The target is the N-terminal domain of a DjlA-type co-chaperone protein from Myxococcota. The binding site combines several helices with neighboring loops, and the design is a 74-residue helical minibinder.

Target sequence: MVLDQRLKKLATGVSAKEAARAHAKSLLPGESLSDAEQQMAEEFRATIEAMFLMAAVDGEISTEETDQLGASIQAIVDMHAIDDLQLDKTLEDLGAKLGRDGWHARLESVAQRIQTDEGKAFAFRLAAGVAFIDDHVAHAEAAAIDALAAKLGISDDESNQILREVQEDLFGGS

Starting binder: MSEEERERRATIRREFEVAMHMLDRLLAQAPDDPEFRRAVEEARRKAREAYARGEPVPWEEVDELIRLGRERRR

In silico complex, binder last:
């Protein structure tokens, strides 16, 4: 399977590894995070949740889909930044939140927790990548991607440019 | 029409499309439970009526049915 390798291309030029380390540190008891580390950890969690929600466009996600998403995230962040058990717990917590709150409420939460324009574009890029790779129902996933862009406040012009870049990165190298 | 109103209408349409997909998947996966299937069909009808009026999807009801469907498959 080379899907995780294609998602790694989407993360080029962004410090996903540092964000993953900050999140992993936040899981350790007794650790004190700086303000910058707290922001990176929160944006990492929100980014992973955006990806998770695109994989769960029908309102739920299977264990197989969760495992595939975890492998892709490890490829993106280099597996030394967060270990498998920490990532599994993170994804398990996201599944519990999805079941408790529902897909739309979690999508709104994601949008509220990403503060910077760079962070919003990065999260949107990775979420679109998941939707394109896992796309069995193109119409519904396109609507979900567009809903995420709207909630993040990304303009139609910028979102269309990002989607073209994602398509080129995932499929243009045939 | 203002750009804000156009954007609001586009958001309602996008979310309606996602919700319809979720309810269609739920019907395709539903157990042999006529009462539950009837509840899902009613939610689809309500969502279509809300959309026709330019109103948002009733997400609380949609999300509840998804959760109940998951519990029934256990």
């Amino acid at each position: 399977m080379v899907l995780d390798q294609r998602l790694k291309k989407l993360a080029t030029g962004v410090s996903a590894k540092e964000a993953a380390r900050a999140h992993a540190k936040s899981l350790l008891p007794g650790e004190s995070l700086s303000d910058a580390e707290q922001q990176m950890a929160e944006e990492f969690r929100a980014t992973i949740e955006a990806m998770f929600l695109m994989a769960a466009v029908d309102g739920e996600i299977s264990t197989e889909e969760t495992d595939q998403l975890g492998a892709s995230i490890q490829a993106i962040v280099d597996m030394h930044a967060i270990d498998d058990l920490q990532l599994d717990k993170t994804l398990e917590d996201l599944g519990a939140k999805l079941g408790r709150d529902g897909w739309h409420a979690r999508l709104e939460s994601v949008a509220q927790r990403i503060q910077t324009d760079e962070g919003k574009a990065f999260a949107f890029r990775l979420a679109a990548g998941v939707a394109f790779i896992d796309d069995h129902v193109a119409h519904a996933e396109a609507a979900a991607i567009d809903a995420l862009a709207a909630k993040l406040g990304i303009s139609d012009d910028e979102s269309n440019q990002i989607l073209r870049e994602v398509q080129e990165d995932l499929f243009g190298g045939s | 029409m203002s750009e804000e109103e156009r954007e609001r209408r586009a958001t309602i349409r996008r979310e309606f499309e996602v919700a319809m997909h979720m309810l269609d998947r739920l019907l395709a996966q539903a157990p042999d439970d006529p009462e539950f299937r009837r509840a899902v069909e009613e939610a689809r009808r309500k969502a279509r009526e809300a959309y026709a009026r330019g109103e948002p999807v009733p997400w609380e009801e949609v999300d509840e049915l998804i959760r109940l469907g998951r519990e029934r498959r256990r």

The site includes target loop V57 to E60, the stretch around W103 and H104, and a helical face from A140 to K151. Nothing here is measured in a lab: all structures and outcomes come from computer prediction. Each variant is compared with the template, the best design so far, and all mutations are in the binder.

## Positions 22 and 73

Problem: How does M22->R/R73->Y, changing helices 1 and 3, affect the starting design?

Solution: It ranks lower, with no reliable binding pose. Binder M22 had rested against target V57, D58, G59 and W103, while R73 formed a salt bridge with target E60. Adding charge at a nonpolar contact or losing that bridge could be responsible, but the two cannot be separated.

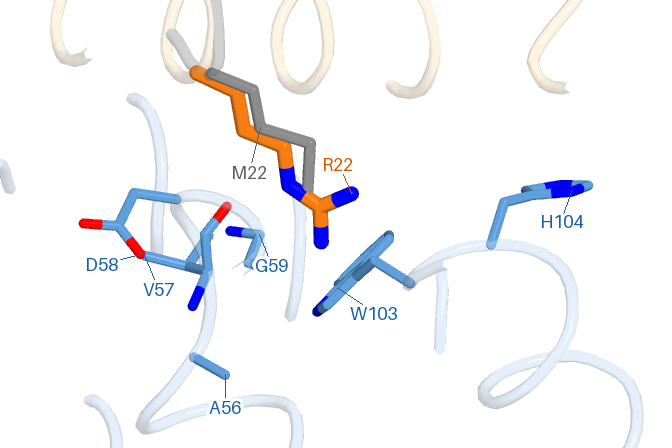
M22->R overlaid on the template's pose near target V57, D58, G59 and W103, with the old side chain gray, the new one orange and target residues blue. In every panel, a dashed line is a polar contact in that particular model; some don't hold up in repeat predictions, and the text doesn't count them.

## Position 63

Problem: What does D63->E do in helix 3?

Solution: Computed binding goes up, and this becomes the template. Both side chains touch target G102, but the longer glutamate also hydrogen-bonds to the backbone of target W103 and H104. That reach may help in this setting, although binder M22 loses contact with target V57, and binder I66 with target G59.

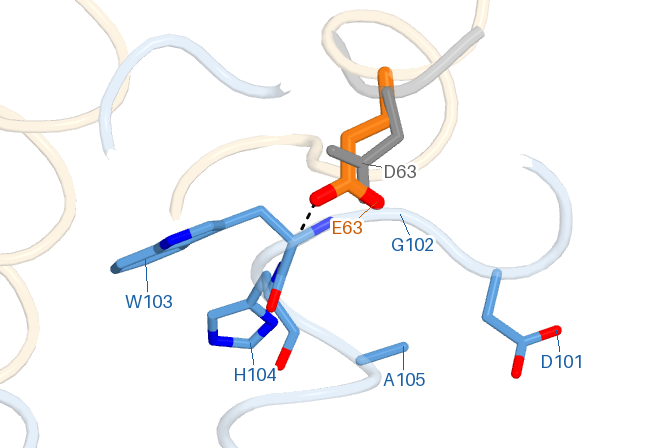
D63->E beside target G102, W103 and H104.

## Position 22

Problem: What follows from M22->I in helix 1?

Solution: The modelled interface deteriorates sharply, leaving no dependable pose. Methionine had lain against target D58, G59 and W103. Isoleucine is also nonpolar, but being shorter and branched, it probably cannot fit the same space.

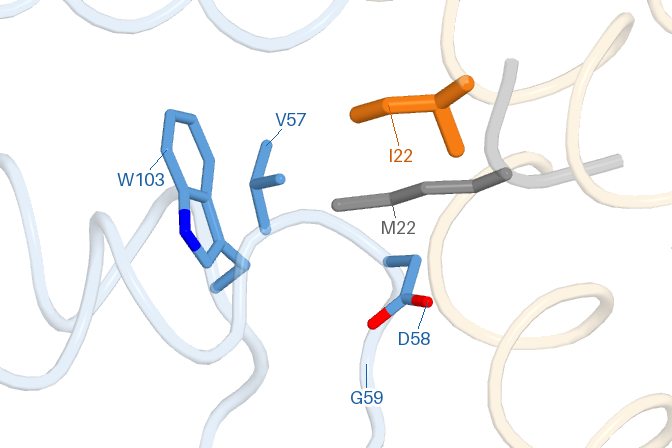
M22->I near target D58, G59 and W103.

## Position 18

Problem: How does V18->R in helix 1 fare?

Solution: It is predicted to be very harmful, and the binder's placement becomes uncertain. Valine had nestled against target W103, A143 and A144, a nonpolar patch that seems ill suited to a long, charged side chain.

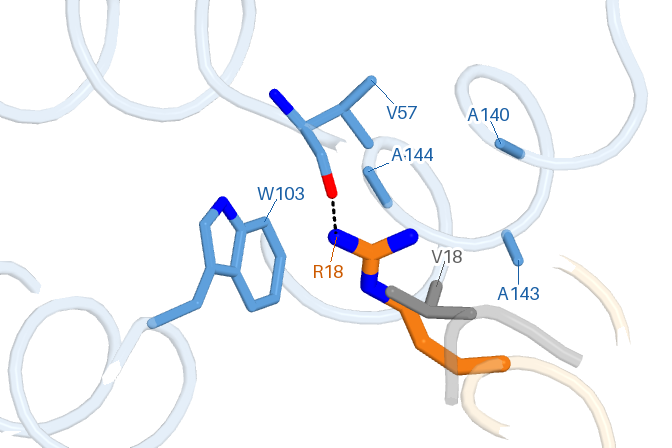
V18->R near target W103, A143 and A144.

## Another residue at 18

Problem: What about V18->I?

Solution: It ranks about the same, so the template stays. Isoleucine keeps valine's branching next to the backbone and touches the same target residues, W103, A143 and A144. Elsewhere, binder I66 regains target G59 while binder E17 loses target A143.

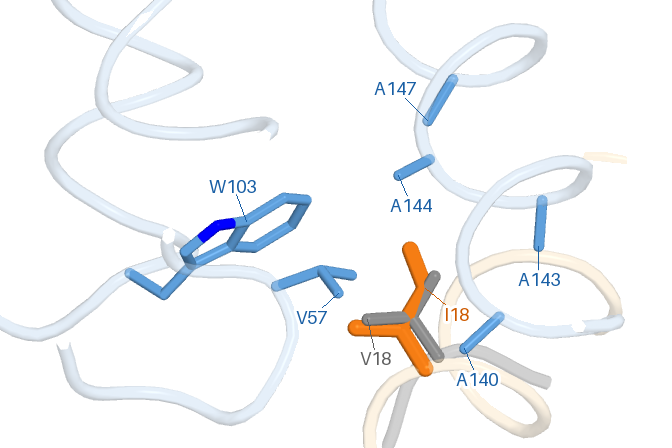
V18->I beside target W103, A143 and A144.

## Positions 63 and 73

Problem: What is the effect of E63->T/R73->K, both in helix 3?

Solution: Computed binding hardly moves, and neither mutation is kept. Threonine still touches target G102 but lacks glutamate's backbone hydrogen bonds, and lysine loses arginine's bridge to target E60. At target D58, binder R25 trades its salt bridge for a backbone hydrogen bond, and binder M22 loses contact. The lost interactions appear dispensable in this combination.

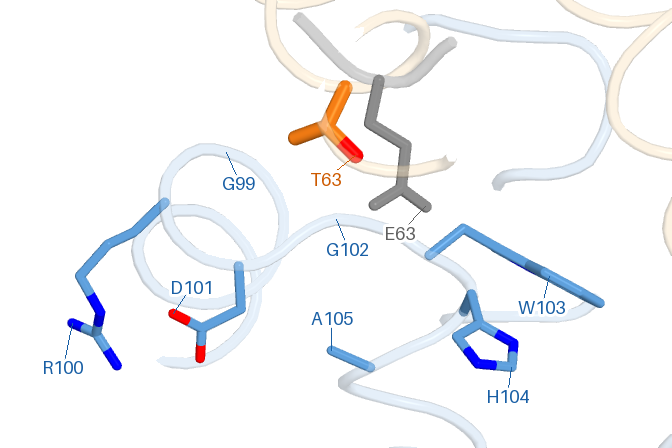
E63->T beside target G102, W103 and H104.

## Position 25

Problem: How does R25->H in helix 1 compare?

Solution: The modelled interface improves, and H25 joins E63 in the template. Histidine gives up arginine's salt bridge with target D58 but still lies against it, and adds a hydrogen bond to target E60. Binder M22 also recovers target V57. A compact polar ring may fit this acidic loop better than a long charged chain.

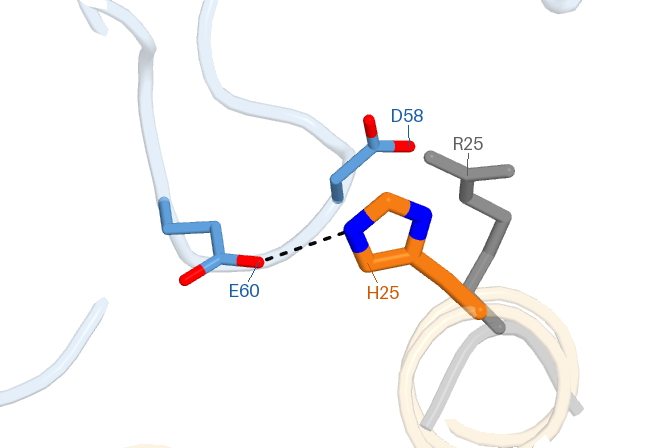
R25->H beside target D58 and E60.

## Position 22 alongside H25

Problem: What does M22->I do in this template?

Solution: It again ranks far lower, without a trustworthy pose. Methionine here had touched target V57, D58, G59 and W103. The repeat suggests that its flexible, unbranched shape matters with either residue at 25.

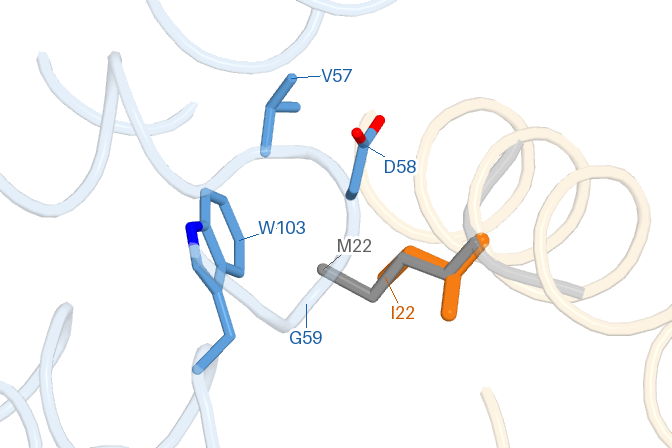
M22->I overlaid on the template's pose near target V57, D58, G59 and W103.

## Positions 18 and 63

Problem: What happens with V18->I/E63->D?

Solution: The pair is predicted to strengthen binding and is carried forward. I18 keeps valine's contacts with target W103, A143 and A144. D63 still touches target G102 but loses glutamate's hydrogen bond to the W103 backbone. Binder M22 slips off target V57, and binder E15 now sits near the like-charged target E108. These contacts do not explain the gain, and neither mutation can take the credit alone.

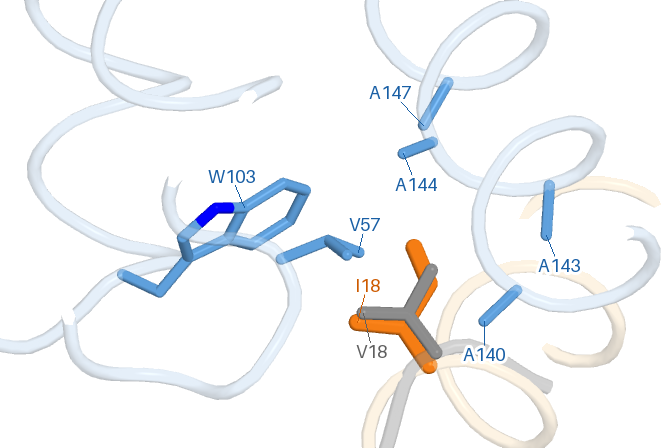
V18->I beside target W103, A143 and A144.

## Position 59

Problem: How does the design respond to W59->Q in helix 3?

Solution: Computed binding drops steeply, and no convincing pose remains. Tryptophan had packed against target H104. Glutamine lacks its broad aromatic surface, which may support both that contact and the binder's own fold.

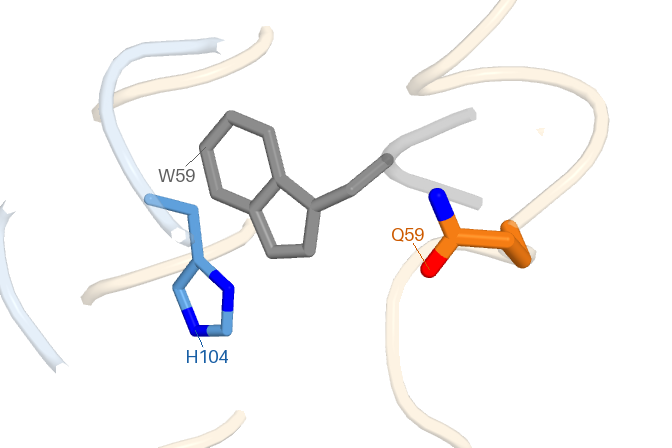
W59->Q overlaid on the template's pose near target H104.

## Position 14

Problem: What comes of R14->A in helix 1?

Solution: It is predicted to be harmless but no better, so R14 stays. Arginine had touched target D146 and A147, whereas alanine touches A143 and A147. Binder H21 loses target V137. Neither length nor positive charge seems necessary at 14.

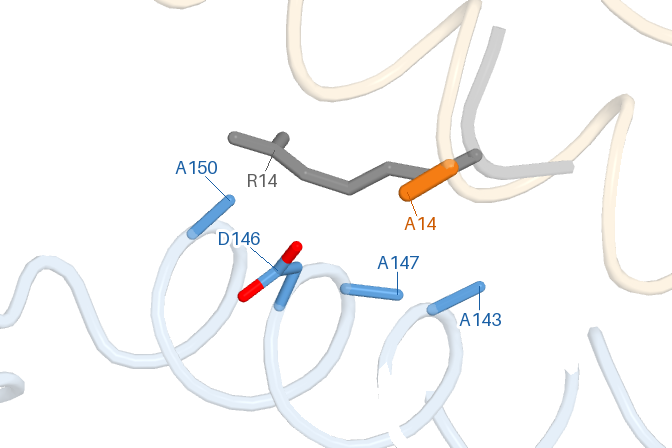
R14->A beside target A143, D146 and A147.

## Leucine at 18

Problem: Where does I18->L rank?

Solution: Far lower, with no well-defined pose. Leucine matches isoleucine in size but branches farther from the backbone. The patch formed by target W103, A143 and A144 accepts valine and isoleucine, so it appears to select for shape as well as nonpolar character.

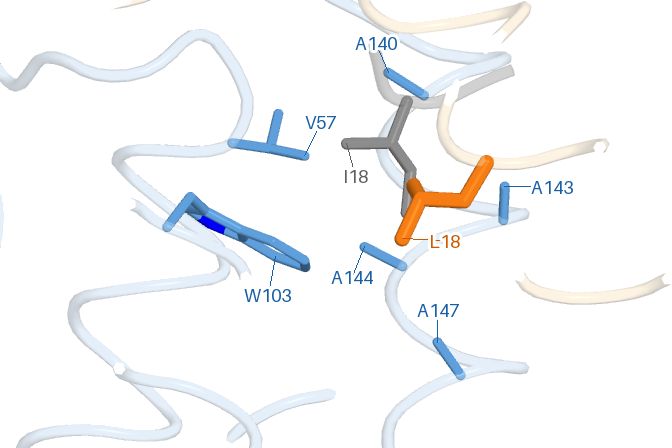
I18->L near target W103, A143 and A144.

## Position 15

Problem: What does E15->R do in helix 1?

Solution: It is predicted to weaken binding greatly, and the binder adopts a different pose. Glutamate had packed against and hydrogen-bonded to target H104 and formed a salt bridge with target K151, despite lying near E108. Arginine instead bridges to target E168, hydrogen-bonds to Q167 and touches F171, close to the like-charged R164. Reversing the charge probably makes the original position beside K151 unfavorable.

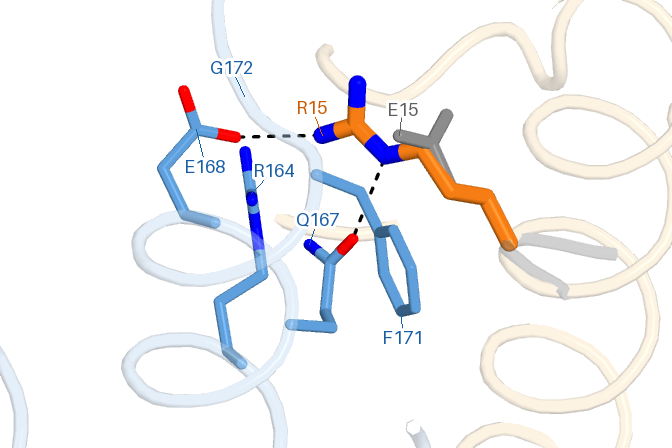
E15->R near target R164, Q167, E168 and F171, with the old binder overlaid.

## Another residue at 15

Problem: How does E15->A fare?

Solution: The modelled interface deteriorates badly, with no credible pose. Alanine removes the like-charge encounter with target E108, but cannot replace the bonds to target H104 and K151. Those bonds thus seem to matter in themselves, beyond any repulsion arginine brings.

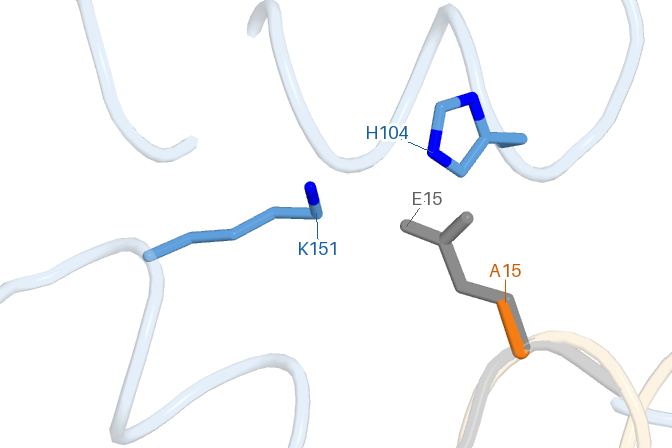
E15->A overlaid on the template's pose near target H104 and K151.

## Valine at 14

Problem: What is the outcome of R14->V?

Solution: It is predicted to be strongly harmful, leaving the pose unresolved. Arginine's contacts with target D146 and A147 cannot explain this, since alanine is tolerated. Valine's branching may crowd the target surface or destabilize the binder's helix.

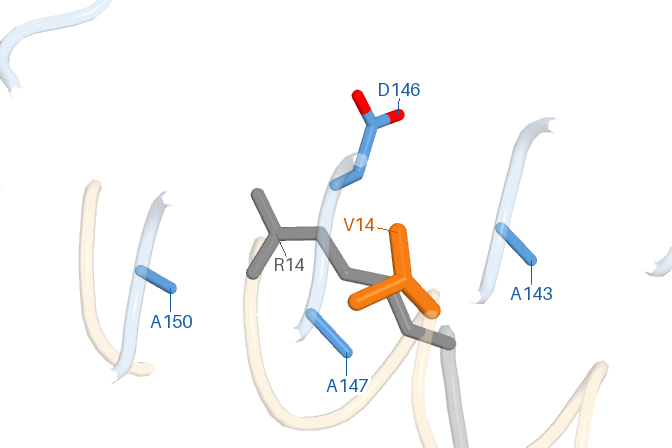
R14->V near target A143, D146 and A147.

## What the target wants

The best design carries V18->I/R25->H, with position 63 back to aspartate. It ranks far higher than the start, and its predicted interface is confident.

Final binder: MSEEERERRATIRREFEIAMHMLDHLLAQAPDDPEFRRAVEEARRKAREAYARGEPVPWEEVDELIRLGRERRR

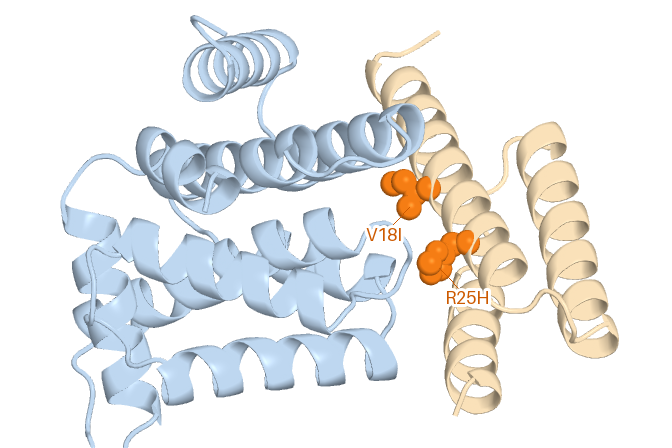
The final complex, with the target pale blue, the binder pale orange and side chains that differ from the start as orange spheres.

The predictions favor an interface carried by binder positions 15, 18, 22 and 59. They call for glutamate at 15 to engage target H104 and K151, isoleucine or valine at 18 against target W103, A143 and A144, methionine at 22 between W103 and the D58 loop, and tryptophan at 59 against H104. Histidine is preferred over arginine at 25, beside target D58 and E60. Position 63 is more forgiving, and 14 accepts arginine or alanine.

The same predictions argue against arginine or alanine at 15, leucine or arginine at 18, isoleucine at 22, glutamine at 59 and valine at 14. Even among nonpolar residues, this site appears sensitive to exactly where a side chain branches.